Nanobody design against thioredoxin domain-containing protein 17

The starting design is a nanobody (VHH) modelled against helix and loop residues of thioredoxin domain-containing protein 17 from Lymnaeoidea. The target sequence may cover only one domain, and both chains are numbered sequentially as shown.

Target: MNMVRTISVHGYEALTKALSGIQGSVYILFSGSQDEYGVSWCPDCVKAEPVINKNLEKAPSDATFIHCHVGDRNYWKKQDNEFRKDPKFLVKCVPTLLKFGSPQRLEEEQLFKDDLIQMMFEED

Starting design: EVQLVESGGGLVQAGGSLRLSCVASGINFSEAYLAWYRQPPGNERDWVATILEDLTRYADSVKGRFTVSRDNAKNTLYLQMNSLEPEDTATYYCWDVPNQIWGQGTLVTVSS

Predicted complex (target, then binder):
């Protein structure tokens, strides 16, 4: 069984560095960061993660899935943070799953729905 | 305003059991993302468990002995502690993860 390549990055700089080396389709999940015990400040991220993980087998096998941990709650609340400002991402909320270079994205409670995630992976 | 009030602490012999309560107000309790932490005497607070709806996680040191649960009708979070050891002696705190609000704590002393 071929699984989509998965990468975890922490913060804006690590994300931009990871993107520069990737070929093919890229899906990016933006989520709140976890502390040393794996406790995320983002309740919707905690609820979405098992649903997203369950559906990763539906992603194209030649794509890359990046789990981007955006930072702690204080960083994320700043309206001028890099993820919110960068025209390539323009992330408004967490969790957000987007296909890089495409207008399609799923936000917040949409990521609790198996069929929406599956549709996003099937598009194009 | 969010308020968390712990209770149920006390003195218990090693091997015994105790159930702690955390009564919450000022939040939508059924959707709350809550945690238990503990602070042993002279040490920093340590994470014990989290609960978000039916998603639970536990620190390795308490797995199999402690169970977190909630009663939405009573706006109450519980920590059932079984097979207590002297090392479990601590002040136990309830924590609202997104709002970053601590309760006042309840002391548990486990005697050998």
């Amino acid at each position: 069984m071929n699984m989509v390549r998965t990468i975890s990055v922490h913060g804006y700089e690590a994300l931009t560095k990871a993107l520069s080396g990737i070929q093919g389709s890229v899906y990016i999940l933006f989520s709140g960061s976890q502390d040393e015990y794996g406790v995320s400040w983002c309740p919707d991220c905690v609820k979405a993660e098992p649903v997203i993980n369950k559906n990763l087998e539906k992603a194209p096998s030649d794509a890359t899935f990046i789990h981007c941990h955006v930072g702690d709650r204080n960083y994320w609340k700043k309206q001028d943070n890099e993820f919110r400002k960068d025209p390539k991402f323009l992330v408004k909320c967490v969790p957000t799953l987007l296909k890089f270079g495409s207008p399609q994205r799923l936000e917040e409670e949409q990521l609790f729905k198996d069929d929406l995630i599956q549709m996003m992976f099937e598009e194009d | 305003e969010v308020q968390l009030v712990e209770s149920g602490g006390g003195l218990v012999q090693a091997g015994g059991s105790l159930r702690l309560s955390c009564v919450a107000s000022g939040i939508n309790f059924s959707e709350a993302y809550l945690a238990w932490y503990r602070q042993p005497p002279g040490n920093e607070r340590d994470w014990v468990a989290t609960i978000l709806e039916d998603l639970t996680r536990y620190a390795d040191s308490v797995k199999g002995r402690f169970t977190v649960s909630r009663d939405n009708a009573k706006n109450t979070l519980y920590l059932q502690m079984n097979s207590l050891e002297p090392e479990d002696t601590a002040t136990y705190y309830c924590w609202d993860v997104p709002n970053q609000i601590w309760g006042q704590g309840t002391l548990v002393t486990v005697s050998s």

The binder's Y33, in CDR1, hydrogen-bonds to the backbone of target S40 and rests against target S40, P43 and V46. In CDR2, L52 and L55 cover the helical patch of target P43, V46 and K47, and E53 forms a salt bridge with that lysine. Framework W47 and CDR2 residues T50 and R57 meet the target loop from Y37 to V39. In CDR3, P98 touches target P43 and makes a backbone hydrogen bond to target R73.

All structures and binding outcomes here come from computation, and none has been measured. Each variant is made from, and compared with, the best design so far, called the reference.

1. R57L is predicted to weaken binding greatly. In the reference, this CDR2 arginine lies against target G38 and hydrogen-bonds to the backbone of target Y37 and G38. With leucine, the binder cannot be placed with confidence. A hydrocarbon side chain has nothing to donate to backbone carbonyls, which may explain the loss.

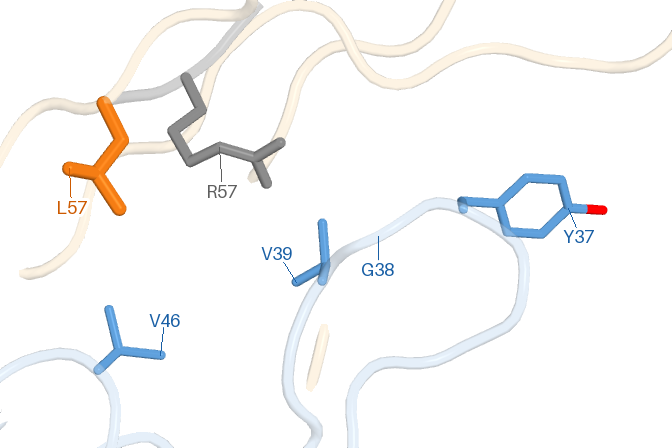
R57L near target Y37, G38, V39 and V46, with the old side chain in gray, the new one in orange and target residues in blue. Throughout, dashed lines are the polar contacts of just the one model drawn; the text counts only contacts that most of the models share.

2. With R57M, predicted binding is reduced, and again no reliable pose emerges. Methionine is long and flexible like arginine but cannot replace its hydrogen bonds to the target loop, so reach alone seems insufficient. The starting design remains the reference.

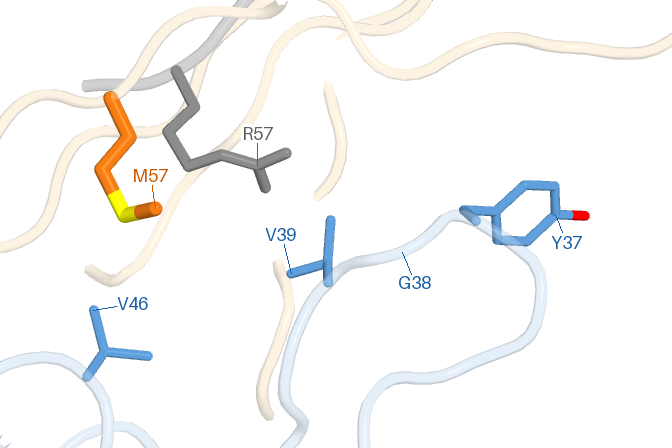
R57M beside target Y37, G38, V39 and V46.

3. R57K+V97Y is predicted to strengthen binding. Lysine keeps the hydrogen bond to the backbone of target G38, though not the one to Y37. In CDR3, valine only grazed target V39, S40 and W41, whereas the larger tyrosine settles against V39. The binder's framework D46 gains a hydrogen bond to target Y37, and its P98 loses contact with target P43. This comparison cannot divide the credit between the changes, and both enter the reference.

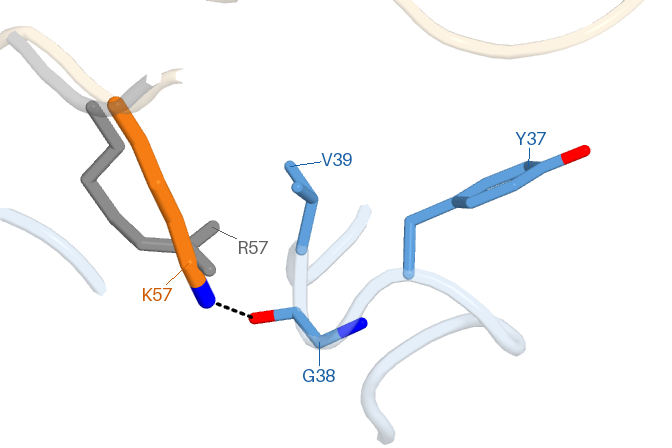
The R57K change with target Y37, G38 and V39.

4. K57S is predicted to be damaging. The hydrogen bond to target G38 disappears and serine finds no lasting contact, although binder L55 picks up contact with target K47. Serine can donate a hydrogen bond but is probably too short to deliver it. With the leucine and methionine results, this suggests that position 57 needs both length and a donor.

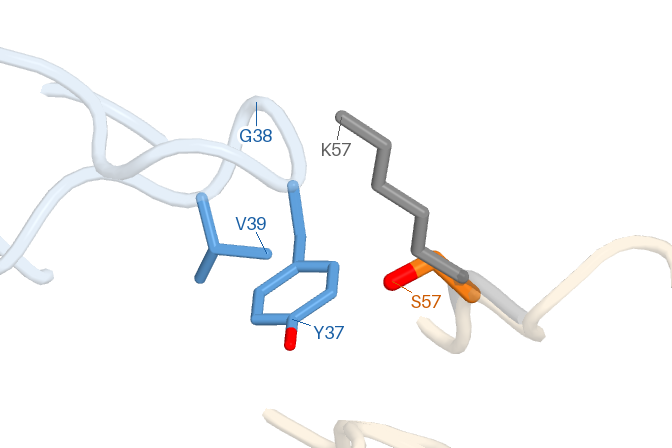
K57S with target Y37, G38 and V39.

5. Q100E improves predicted binding and is carried forward. This CDR3 glutamine lay against target R73, while glutamate only brushes it, and binder L55 gains contact with target K47. The contacts do not clearly account for the improvement, though a negative charge near the arginine could be favorable even without close packing.

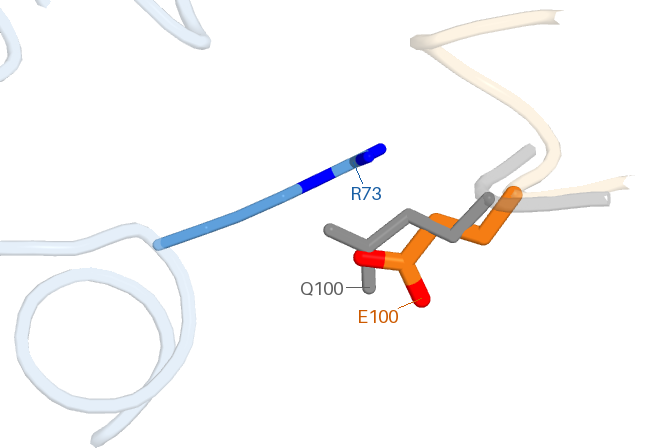
Q100E and target R73.

6. E53H is predicted to be very damaging. Histidine still touches target K47, but the glutamate's salt bridge is gone. The binder also loses the packing of Y33 against target S40 and of L55 against target K47. A mostly neutral ring appears to be a poor substitute for a negative charge opposite this lysine.

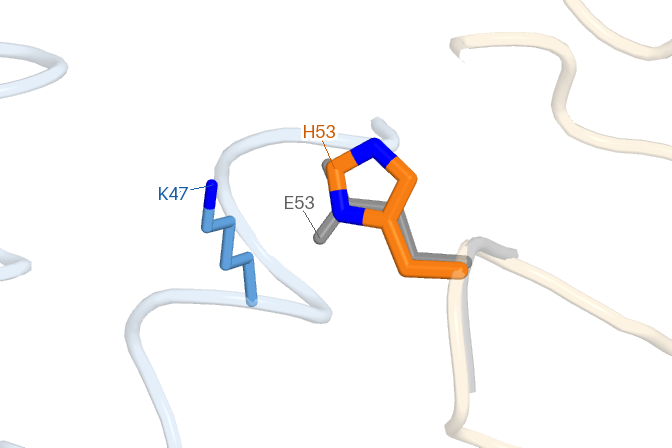
E53H and target K47.

7. Predicted binding falls sharply with L52W. The CDR2 leucine fits against target P43, V46 and K47, while the tryptophan variant has no trustworthy placement. Both side chains are hydrophobic, so the likely problem is that the broad indole ring crowds the target helix.

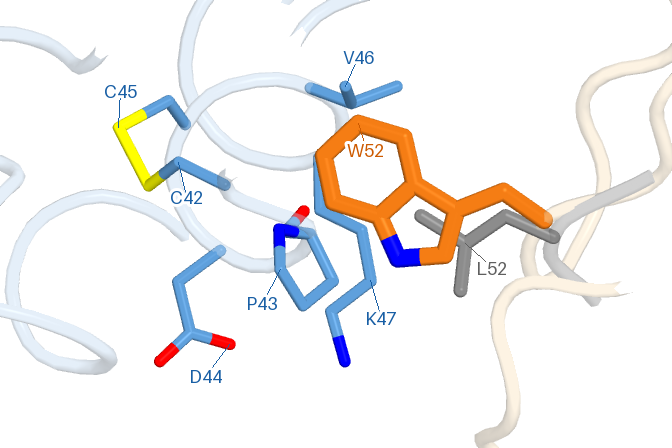
L52W laid onto the earlier design's pose, with target residues C42 through K47.

8. Y33N+Y97N is predicted to weaken binding severely. In the reference, binder Y33 hydrogen-bonds to the backbone of target S40 and contacts S40 and P43. Binder Y97 lies against target V39 and makes a backbone hydrogen bond to target R73. Two small polar residues remove much of that packing surface, and the pose becomes uncertain. Either change, or both, could be responsible.

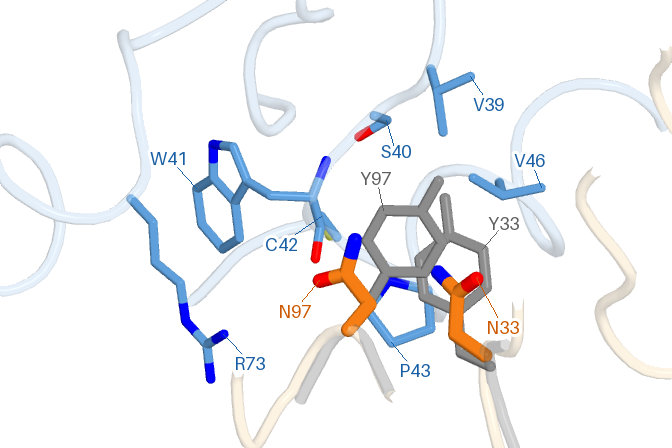
Y33N+Y97N laid onto the earlier design's pose, with target V39, S40, W41, C42, P43, V46 and R73.

9. P98T is predicted to be advantageous and joins the reference. Threonine makes the same backbone hydrogen bond to target R73 as proline did. The gains lie elsewhere, as binder Y33 now reaches target W41 and binder E100 lies against target R73. Removing proline's ring constraint may let CDR3 and its neighbors settle more closely.

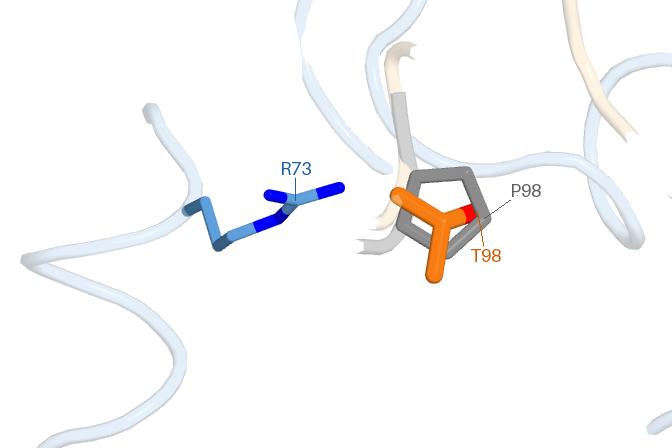
P98T and target R73.

10. With E100D, predicted binding is greatly reduced. In the current reference, glutamate both lies along target R73 and forms a salt bridge with it. Aspartate has the same charge but is one carbon shorter, and it holds no stable contact. Binder T98 also loses its hydrogen bond to target R73, and binder Y33 its contact with target W41. The charge apparently needs glutamate's reach.

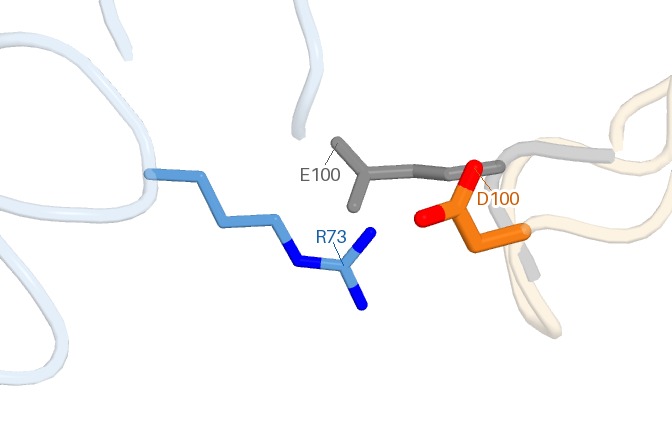
E100D and target R73.

11. Y33W+T98F is predicted to be highly damaging. Binder Y33 had fitted against target S40, W41 and P43 while hydrogen-bonding to the S40 backbone, and binder T98 had bonded to target R73 through its own backbone. With both side chains enlarged, no dependable pose is found. Crowding or loss of the tyrosine hydroxyl could be the cause, but the two changes cannot be separated.

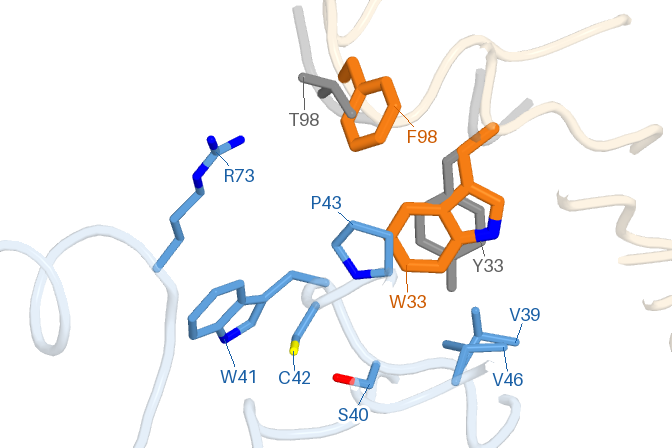
Y33W+T98F with target V39, S40, W41, C42, P43, V46 and R73.

12. Y97D is predicted to weaken binding drastically. The binder adopts a different pose, in which aspartate keeps neither the tyrosine's contact with target V39 nor its backbone hydrogen bond to target R73. A short, charged side chain is probably ill suited to covering a hydrophobic valine, even with an arginine nearby.

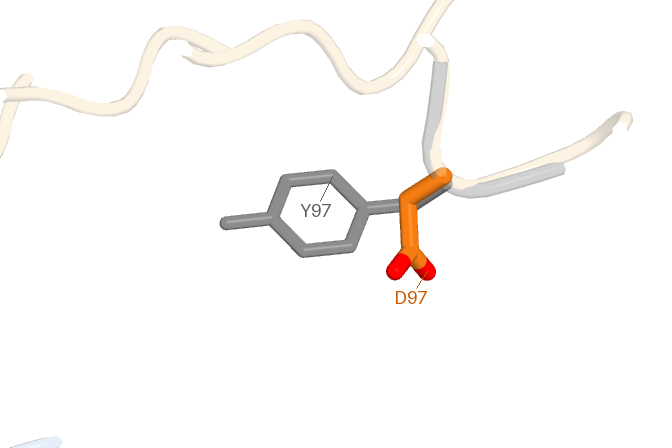
Y97D, with the old binder laid onto the new pose and no target residue close enough to be drawn.

13. L55Y+Y97Q reduces predicted binding. Tyrosine at binder position 55 retains leucine's contact with target V46 but not with K47. Glutamine at 97 keeps the backbone bond to target R73 but leaves V39. Binder K57 trades its hydrogen bond to target G38 for packing against G38 and V39, and binder T98 loses its bond to target R73. Each changed position gives up a contact, so neither can be singled out.

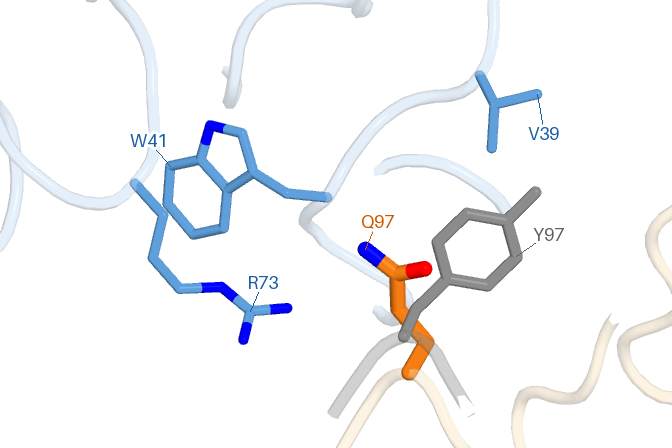
The Y97Q change with target V39, W41 and R73.

14. L52Q is predicted to be strongly damaging. Glutamine still touches target P43 and adds a hydrogen bond to its backbone, but abandons target V46 and K47. Binder Y33 swaps target W41 for V46, binder T50 gains contact with target V39, and binder D46 loses its bond to target Y37. The new hydrogen bond seems not to repay the loss of leucine's hydrophobic fit.

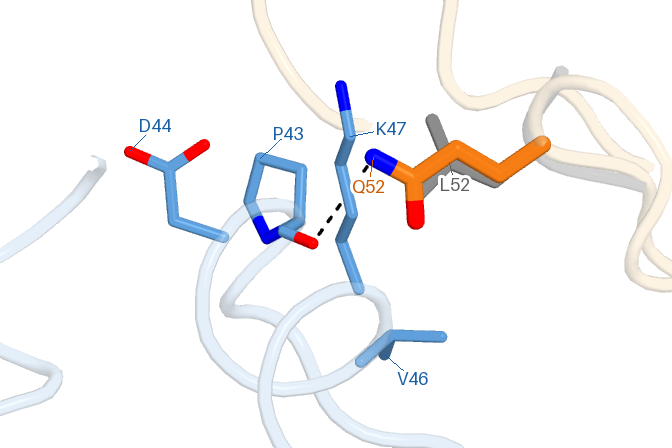
L52Q with target P43, D44, V46 and K47.

15. L52P also lowers predicted binding by a large margin, and leaves the binder's placement in doubt. Proline is probably too compact to span target P43, V46 and K47 as leucine does, and it may distort the CDR2 backbone. Larger, more polar and more rigid replacements have now all fared badly here.

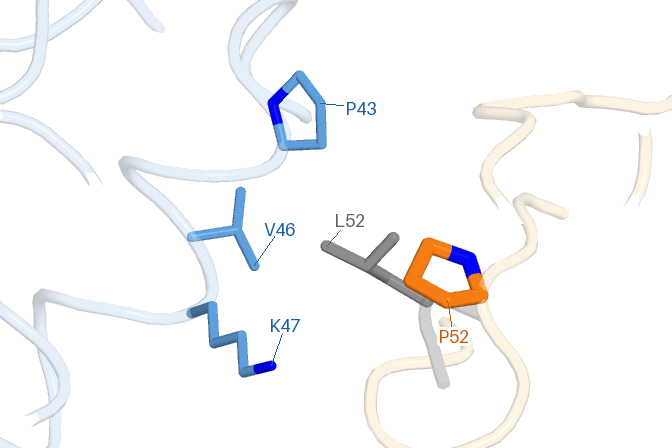
L52P with target P43, V46 and K47.

16. T50R+Y97W is predicted to weaken binding. Threonine at binder position 50 only skims target V39, and arginine does little more, skimming V39 and V46. Tryptophan at 97 keeps the contact with target V39 and the backbone bond to R73, and adds target W41. The contacts do not explain the decline. An arginine without a charge partner may be costly, but the tryptophan could also be responsible.

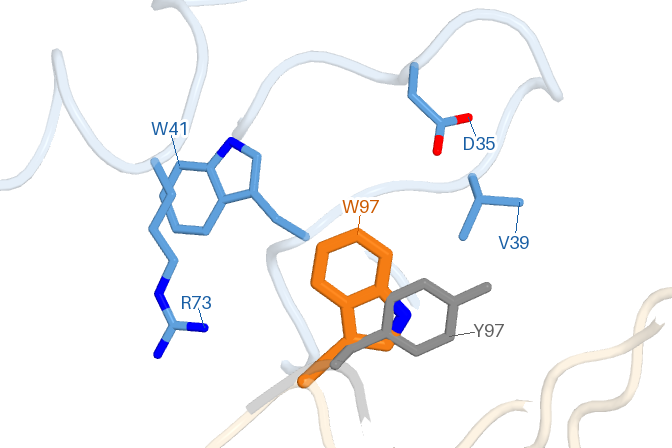
The Y97W change with target D35, V39, W41 and R73.

17. With L55R+Y97W, predicted binding is much reduced. The pose shifts, and arginine only grazes target V46, K47 and P50, where leucine sat against V46 and K47. Tryptophan again contacts target V39 and W41 and keeps the backbone bond to R73. Repulsion between the new arginine and the target lysine is plausible, but without a variant carrying either change alone, their shares are unknown.

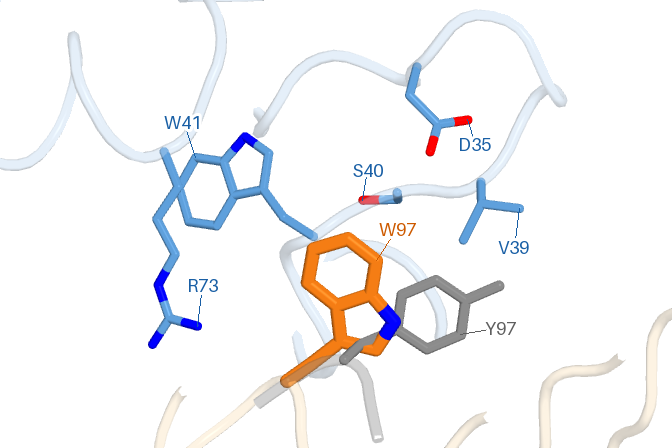
The Y97W change with target D35, V39, S40, W41 and R73.

18. Y97V, which restores the starting residue, is predicted to weaken binding greatly. Valine still touches target V39, but the backbone bond to target R73 is lost. So are the contacts of binder Y33 with target W41, binder D46 with target Y37, and binder E100 with target R73. This single change shows that tyrosine matters in the current reference, perhaps because its bulk seats the binder so that other contacts can form.

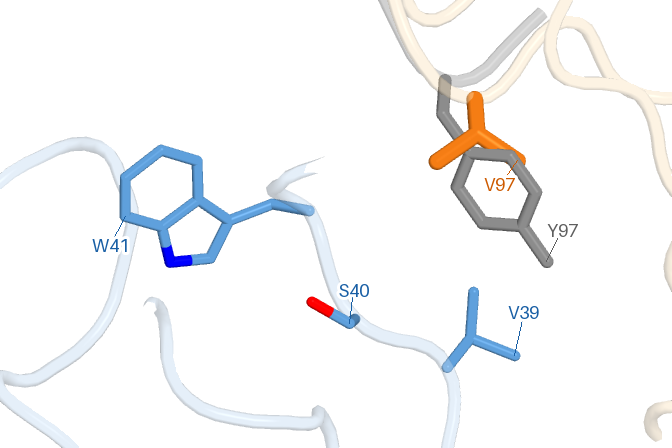
Y97V with target V39, S40 and W41.

19. Y33I is predicted to be severely damaging, and the model yields no convincing pose. Isoleucine is hydrophobic, but it has neither a flat ring to lay against target S40, W41 and P43 nor a hydroxyl for the S40 backbone. Either feature, or both, may be what makes tyrosine suit this site.

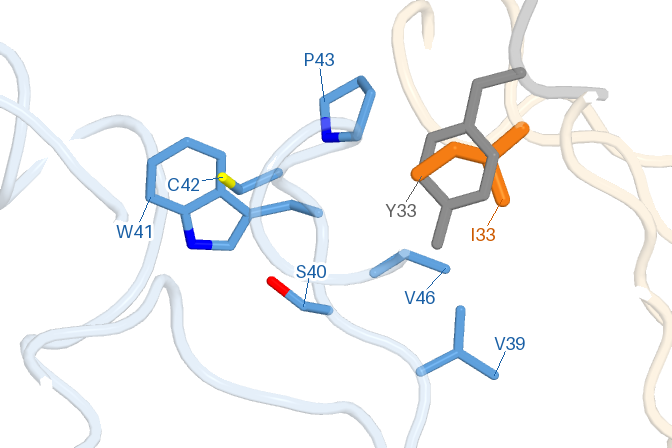
Y33I with target V39, S40, W41, C42, P43 and V46.

The best design overall is variant 9, which carries R57K+V97Y+P98T+Q100E. Its predicted binding is greatly improved over the start, though confidence in the modelled interface is only moderate.

Final design: EVQLVESGGGLVQAGGSLRLSCVASGINFSEAYLAWYRQPPGNERDWVATILEDLTKYADSVKGRFTVSRDNAKNTLYLQMNSLEPEDTATYYCWDYTNEIWGQGTLVTVSS

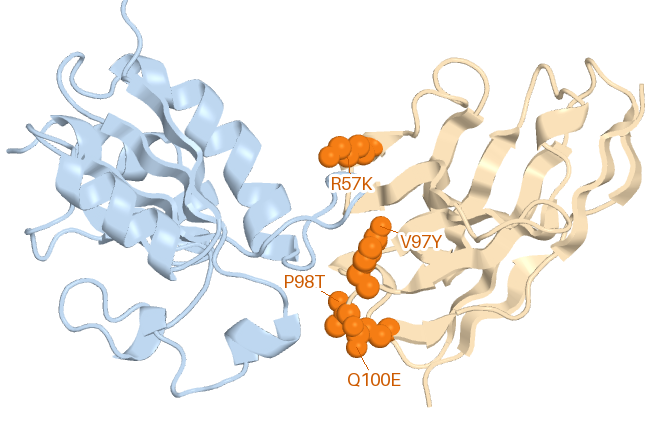
The whole final complex, with the target in pale blue, the binder in pale orange and side chains that differ from the start as orange spheres.

Against this target, the predictions favor a close hydrophobic fit supported by hydrogen bonds and two salt bridges. Binder Y33 covers target S40, W41 and P43, and binder Y97 covers target V39. Leucine suits binder position 52, against target P43, V46 and K47. Leucine at 55 completes that patch, although its replacements appear only alongside other changes. Framework D46 and W47 meet target Y37, but neither is varied.

The target's positive charges favor glutamates on the binder, at 53 for K47 and at 100 for R73. The backbone of target G38 favors a long donor at binder position 57, such as lysine or arginine. At binder position 98, threonine is preferred to proline, with the backbone supplying the bond to target R73.

The predictions argue against replacing either tyrosine with a smaller residue, putting a bulky, polar or rigid side chain at 52, removing the charge at 53, shortening the acid at 100, or using a short or nonpolar residue at 57. They also give no support to tryptophan at 33 or 97, or arginine at 50 or 55, though these appear only in paired changes.